# Side-chain substitutions in a minibinder for a phage head closure protein

The target was a phage head closure protein from Clostridium, possibly a single domain of it: MAFEVKIGELRHPIYFGKITKVKEDGFIVAKEFVSEFTSRAKIKHLYGKEFWEAKSMQKEKTIKFIIRYDSRITYDYKISFNNTIYEIDDINNIDELNKWLEIKANVLIGDM

The starting design was a 78-residue minibinder: QEEEEEEAEASPEEERAYRERGNAYFRRRMRQLQAQAEEAEEAAGEERLRLQEVIIFLFDPNGRPYEPVVIRIRVAAQ

Here is the predicted structure of the unmutated complex.
Amino acid sequence: MAFEVKIGELRHPIYFGKITKVKEDGFIVAKEFVSEFTSRAKIKHLYGKEFWEAKSMQKEKTIKFIIRYDSRITYDYKISFNNTIYEIDDINNIDELNKWLEIKANVLIGDM
Amino acid sequence: QEEEEEEAEASPEEERAYRERGNAYFRRRMRQLQAQAEEAEEAAGEERLRLQEVIIFLFDPNGRPYEPVVIRIRVAAQ
Repeated sequence: MAFEVKIGELRHPIYFGKITKVKEDGFIVAKEFVSEFTSRAKIKHLYGKEFWEAKSMQKEKTIKFIIRYDSRITYDYKISFNNTIYEIDDINNIDELNKWLEIKANVLIGDM
Repeated sequence: QEEEEEEAEASPEEERAYRERGNAYFRRRMRQLQAQAEEAEEAAGEERLRLQEVIIFLFDPNGRPYEPVVIRIRVAAQ
């Protein structure tokens, strides 16, 4: 079954960046996400077996981002979408063609 | 879990102290970001700028985040 993404479906800006902790006097006073680059994404929600697997790990708000292939993306990046920070669970290079990435990510910081 | 191990609510004094620390960090960070943006505009011109997103999460003494601030600034493109 061929994987297909229409360009118009990549509607949502998402930001790739990293989180740092700010400590003062031994207390974490802030965490900061700083983006390094952006991409346009299609949002997919989990369903069926995959959803139940995520829910069993207390990650029921896990979603998928479909983007154009981008070699800069590694598991060290966090994703900002709708002011929510996501942690990458899986990066799938669709059919290893370097055309599309399907990124599965769970909520790391707050559903705002 | 024991009640003494789970102090679920911060005292007013603890909340105030964390707010003050967070506010001090936030003010310092905002000055840094503003200087960064001004430097980028001076060096690069508008067409060589990119949008950078910065999200600052402040925390209460129980480690729960509250009231994040989302800042988008223009910085030098890579």

The site was a largely β-strand surface of the target. The binder's first strand paired with the target's backbone at Lys31, Phe33 and Ser35, while its first helix lay against target residues Val22, Glu24, Phe27, Val29, Ala30 and Glu32. Its second strand reached the target's Asn83 and Met112.

All structures here were computed, so every effect on binding is a prediction rather than a measurement. Each design was built from, and compared with, the best one so far, called the parent.

## R21F and L58Q

Carrying R21F and L58Q, the modelled complex appeared about as stable as the parent's. Arg21, on the binder's helix, had rested against the target's Val29, whereas phenylalanine met Glu24, Asp25 and Phe27. Binder position 58 only grazed the target with either side chain. Elsewhere, the binder's Ile56 and Phe59 lost touch with the target's Glu32 and Ala30, so gains and losses may have cancelled. Neither substitution was kept.

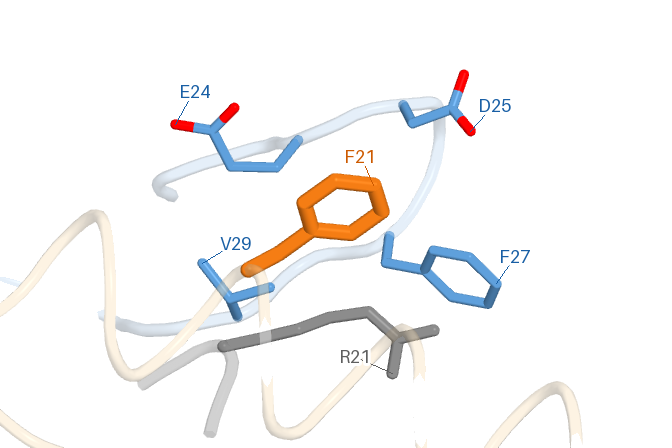
R21F near the target's Glu24, Asp25, Phe27 and Val29, with the old side chain in gray, the new one in orange and target residues in blue. These views use one predicted model apiece and draw its polar contacts as dashes; the description keeps to bonds found in a majority of the models.

## Y25L and F57Q

For Y25L with F57Q, the predicted verdict was an equivalent binder. On the helix, Tyr25 had covered the target's Val22 and Ala30 and hydrogen-bonded to Glu32. Leucine kept Val22 and added Glu24, but has no hydroxyl for that bond.

On the first strand, Gln57 kept the backbone bond to the target's Lys31 but traded the ring's packing against Lys31, Ile85 and Ile109 for Met112. Perhaps in compensation, the binder's Ile55 reached Ile85 and its Phe59 made a backbone bond to Val29. The parent stayed.

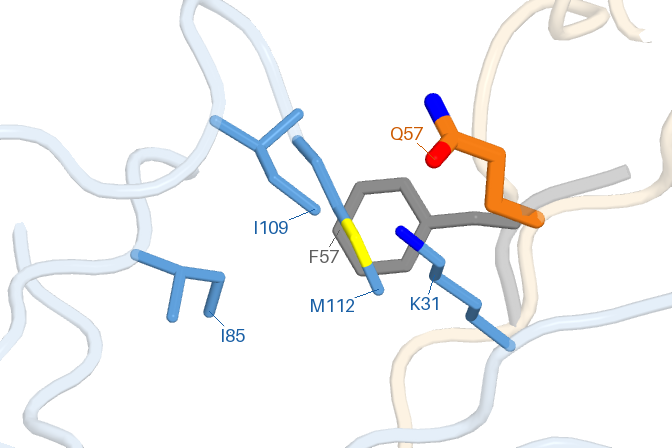
F57Q with the target's Lys31, Ile85, Ile109 and Met112.

## Y25K

The predicted effect of Y25K on binding was strongly detrimental. The model could not place this binder reliably, so there were no new contacts to compare with tyrosine's. Since leucine had been tolerated in the previous pair, the likely problem was putting a charge against the target's nonpolar Val22 and Ala30, even with glutamates nearby. Tyr25 remained.

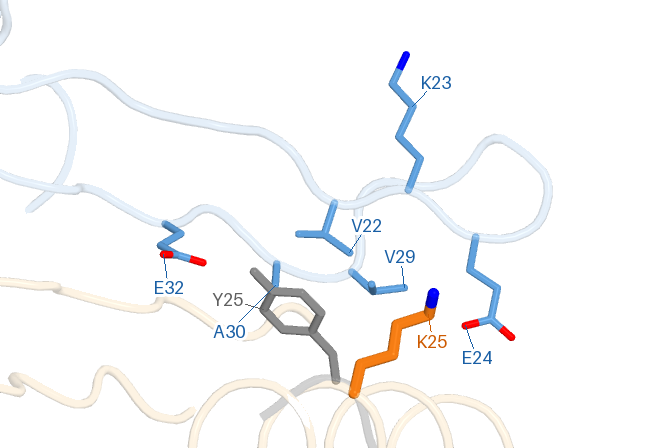
Y25K with the target's Val22, Lys23, Glu24, Val29, Ala30 and Glu32.

## Q52A

The Q52A variant, set against the parent, was predicted to bind about equally well. Gln52, on the first strand, had leaned on the target's Val34 and hydrogen-bonded to the backbone of Ser35, which alanine merely brushed. Those contacts may have been worth little, or a new salt bridge from the binder's Arg21 to the target's Asp25 may have offset their loss. Alanine was not adopted.

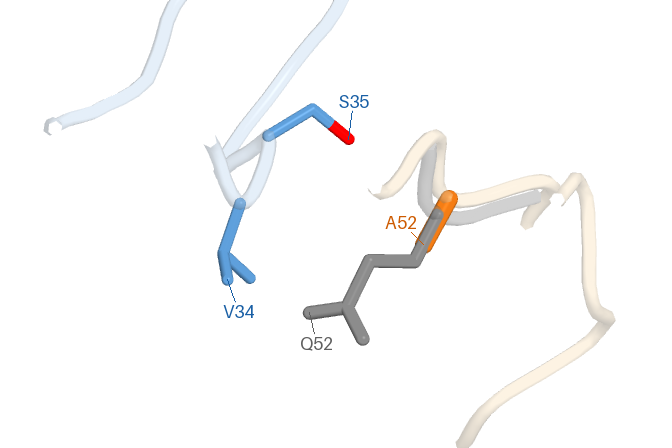
Q52A with the target's Val34 and Ser35.

## R29K

With R29K, the computed complex appeared less stable than the parent's. Like arginine, lysine at this helix position lay along the target's Glu32 and formed a salt bridge with it. The binder's Ile56 lost its Glu32 contact, but that had also happened with R21F and L58Q at no net cost, so the contacts do not fully explain the drop. Arginine's flat, branched tip may hold a carboxylate better, and it stayed.

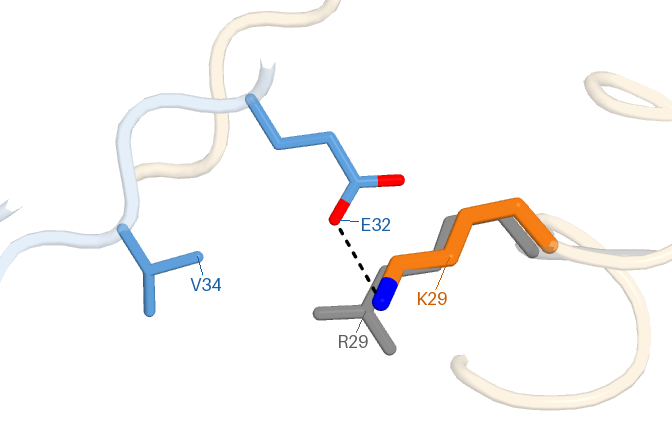
R29K with the target's Glu32 and Val34.

## F57N

The verdict on F57N was an equivalent binder in the prediction. Asparagine behaved as glutamine had, keeping the backbone bond to the target's Lys31 and exchanging the ring's contacts for Met112. Again the binder's Ile55 reached the target's Ile85, and Phe59 bonded to the backbone of Val29. The ring seemed dispensable when its neighbors could adjust, but the parent stood.

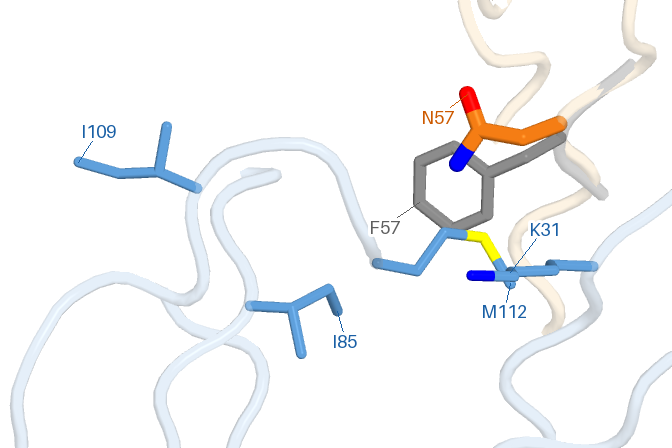
F57N with the target's Lys31, Ile85, Ile109 and Met112.

## F57Y and R72Q

Together, F57Y and R72Q had a neutral effect on predicted binding. Tyr57 preserved the backbone bond and the packing against the target's Lys31 and Ile109, but lost Ile85. On the second strand, Gln72 hydrogen-bonded to the target's Tyr15, which arginine had only skimmed. Their separate effects could not be told apart, and neither was kept.

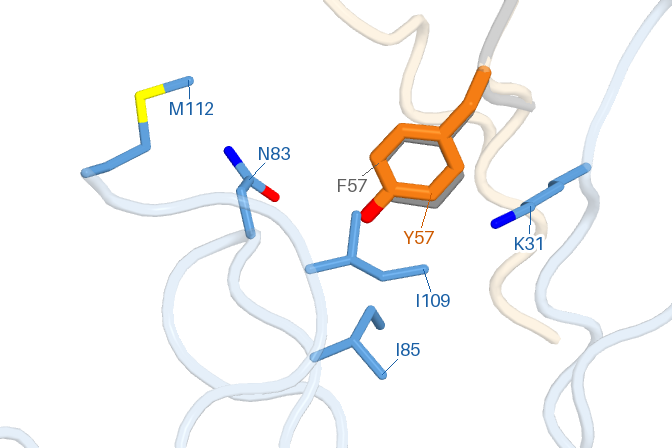
F57Y with the target's Lys31, Asn83, Ile85, Ile109 and Met112.

## Y18Q and A76I

The variant with Y18Q and A76I was predicted to be a far stronger binder than the parent. Tyr18, on the helix, had rested against the target's Phe27. Glutamine instead hydrogen-bonded to the backbone of Ile28, the kind of exposed polar group that suits an amide side chain.

Binder position 76 made no lasting target contact before or after, although isoleucine favors strands more than alanine does and might have steadied the second strand. Neither substitution was tested alone, so the credit belonged to the pair, which became the new parent.

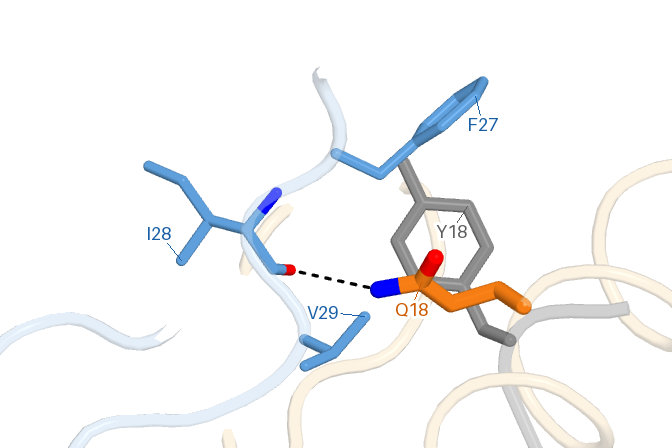
Y18Q with the target's Phe27, Ile28 and Val29.

## F57Y on its own

Carrying F57Y alone, the modelled complex appeared far less stable than the new parent's. The binder shifted, and the backbone bond from position 57 moved from the target's Lys31 to Phe33. Tyrosine contacted Phe33, Ile85 and Met112 and hydrogen-bonded to Ser80, while the binder's Val70 left the target's Asn83.

The slipped strand pairing probably outweighed these new contacts. Tyrosine had been tolerated in the earlier parent alongside R72Q, so its cost seemed to depend on context. Phe57 was retained.

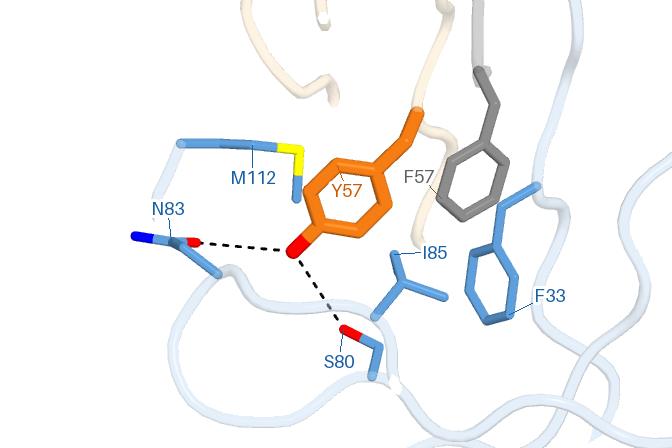
F57Y with the target's Phe33, Ser80, Asn83, Ile85 and Met112, the old binder laid onto the new pose.

## R29Y and Q52L

For R29Y with Q52L, the computed verdict was a severely impaired binder. Tyr29 lost the salt bridge and scarcely reached the target's Glu32, and Leu52 gave up glutamine's contacts with Val34 and the Ser35 backbone. The binder's Ile56 and Phe57 also lost packing against the target's Glu32 and Lys31. This design could not apportion the damage, and both substitutions were dropped.

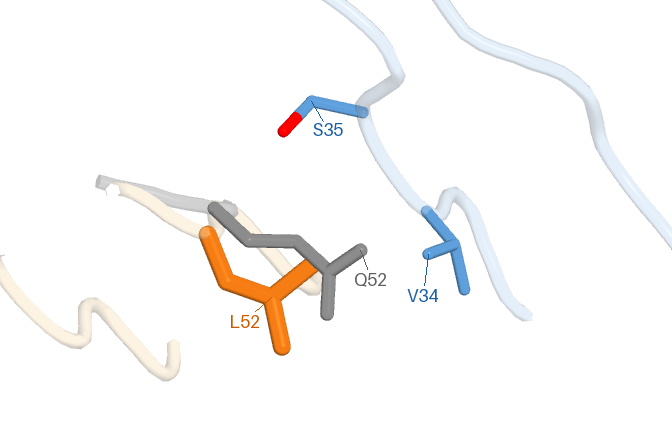
Q52L with the target's Val34 and Ser35.

## R29Y on its own

The predicted effect of R29Y alone was strongly detrimental, so Q52L was not needed for a large loss. Tyrosine lay against the target's Glu32 and hydrogen-bonded to it, but a neutral hydroxyl cannot form a salt bridge. The binder's Ile56 again lost Glu32. Taken with R29K, this suggested that both arginine's charge and its shape mattered, and Arg29 stayed.

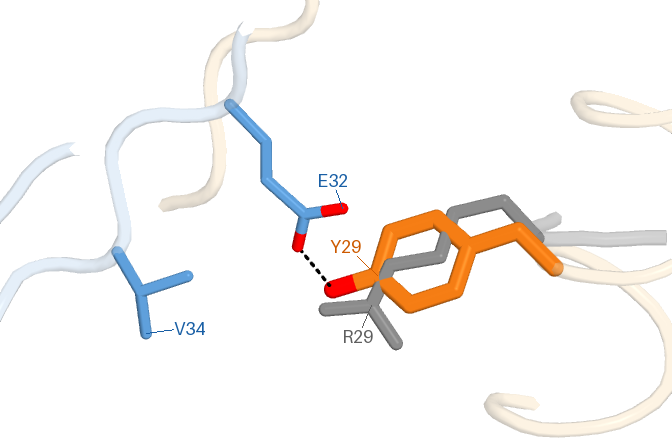
R29Y with the target's Glu32 and Val34.

## P68R

Set against the parent, the P68R variant was a stronger binder in the model. Pro68, on the second strand, had no persistent target contact in this parent. Arginine reached the target's C-terminal tail, forming a salt bridge with Asp111, lying against Asp111 and Met112, and hydrogen-bonding to the backbones of Asn83 and Gly110.

A long hydrogen-bond donor plausibly suited this cluster of oxygen atoms, although the binder's Val70 lost its Asn83 contact. P68R was carried forward.

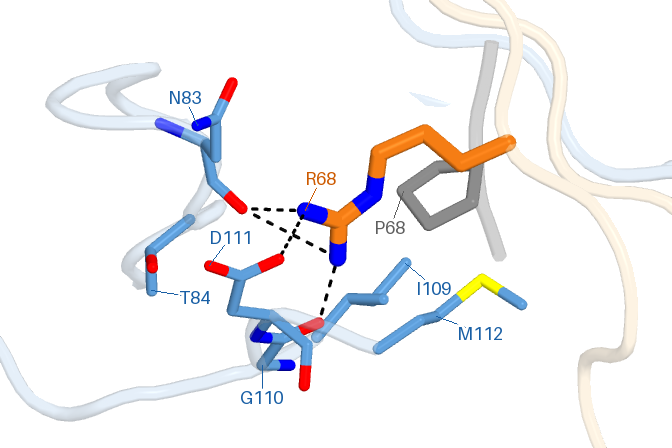
P68R with the target's Asn83, Thr84, Ile109, Gly110, Asp111 and Met112.

## F59L

With F59L, the predicted complex appeared more stable than the parent's. Both residues made a backbone bond from the first strand to the target's Val29, but the side-chain contacts moved from Ala30 and Lys31 to Val29 and Ala30. The smaller leucine may have fitted this stretch more easily. Farther along, the binder's Arg50 gained packing against the target's Glu36. This design became the parent.

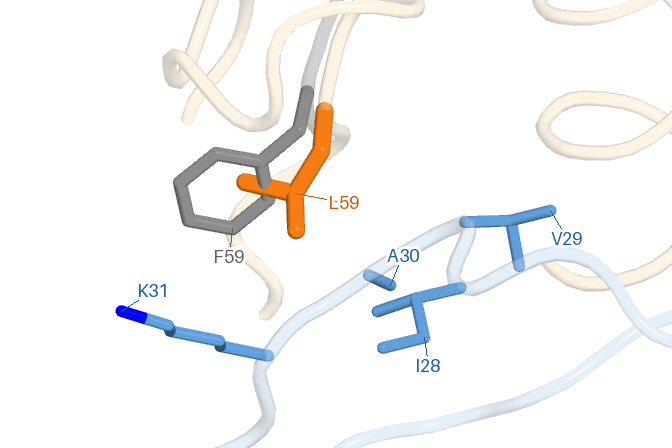
F59L with the target's Ile28, Val29, Ala30 and Lys31.

## L59E and R68K

The verdict on L59E with R68K was a binder of equivalent predicted strength. Glu59 kept the backbone bond and traded side-chain contact with the target's Val29 for a salt bridge to Lys31. Lys68 held on to the target's Asn83 but lost the Asp111 salt bridge.

One charge pair may have replaced the other, helped by new packing from the binder's Leu51 to the target's Tyr15, and from Ile55 and Val70 to Asn83. Neither substitution was adopted.

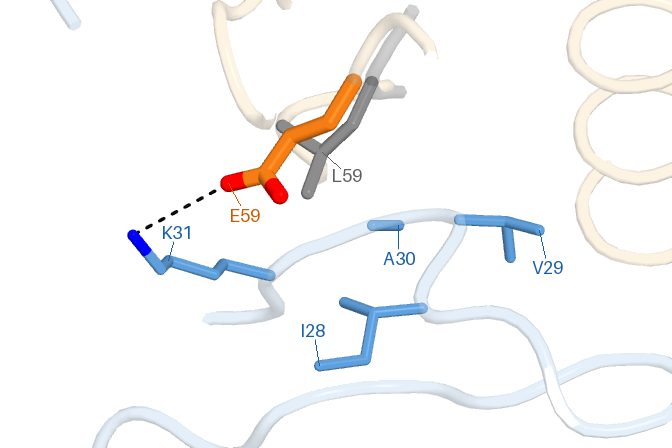
L59E with the target's Ile28, Val29, Ala30 and Lys31.

## Q52R

The effect of Q52R on modelled binding was detrimental. Arginine lost glutamine's contacts with the target's Val34 and Ser35 backbone, and made no salt bridge to nearby Glu36. The binder also moved: Arg50 lost its packing against Glu36, and Arg68 lost its Asp111 salt bridge while gaining a hydrogen bond to Asn83. Because alanine had been tolerated earlier, arginine's bulk or charge seemed a likelier cause than the missing glutamine. Gln52 remained.

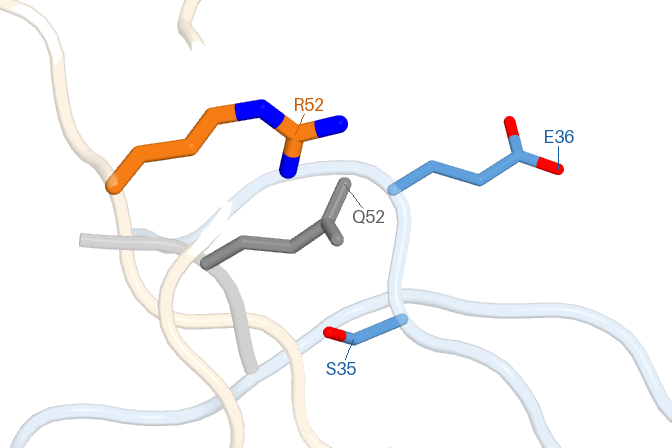
Q52R with the target's Ser35 and Glu36, the old binder laid onto the new pose.

## A24Y

The A24Y variant was predicted to bind about as well as the parent. The binder's Ala24, on the helix, hardly reached the target's Glu24, whereas tyrosine rested against it. An aromatic ring beside a charged side chain apparently added little, and it was not kept.

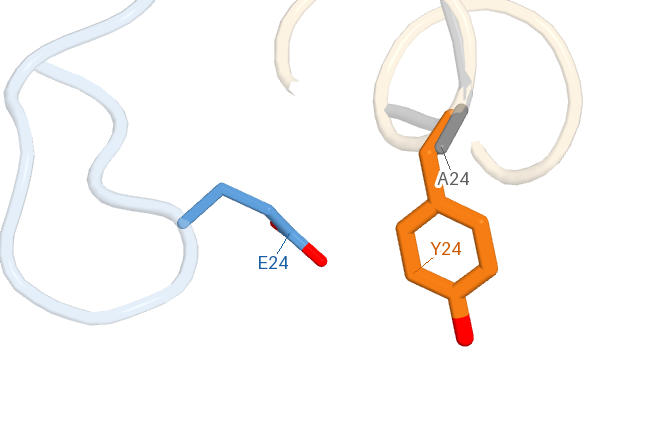
A24Y with the target's Glu24.

## What this target wants

The best design combined Y18Q, F59L, P68R and A76I, and was predicted to bind far better than the start, with a confidently modelled interface: QEEEEEEAEASPEEERAQRERGNAYFRRRMRQLQAQAEEAEEAAGEERLRLQEVIIFLLDPNGRPYERVVIRIRVIAQ

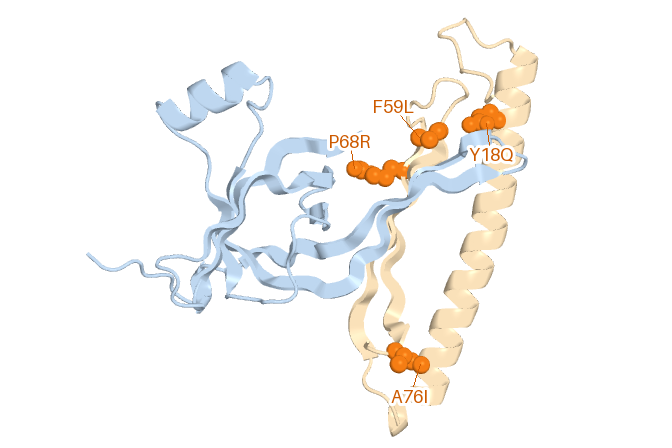
The whole final complex, with the target in pale blue, the binder in pale orange and side chains that differ from the start as orange spheres.

The predictions favor a binder strand whose positions 53, 55, 57 and 59 pair with the target's backbone at Ser35, Phe33, Lys31 and Val29. They prefer leucine to phenylalanine at binder position 59. Position 57 accepted phenylalanine or, in the starting design, an amide side chain, while position 52 accepted glutamine or alanine.

On the binder's helix, they favor Arg29 against the target's Glu32, and an uncharged, hydrophobic residue at 25 over Val22. Arg28 bridged to the target's Glu24 but was never varied. Gln18 is favored together with Ile76. On the second strand, they favor Arg68 reaching the target's Asn83 and Asp111.

The models argue against lysine at binder position 25, lysine or tyrosine at 29, arginine at 52, and tyrosine at 57 where it comes with a slip in the strand pairing.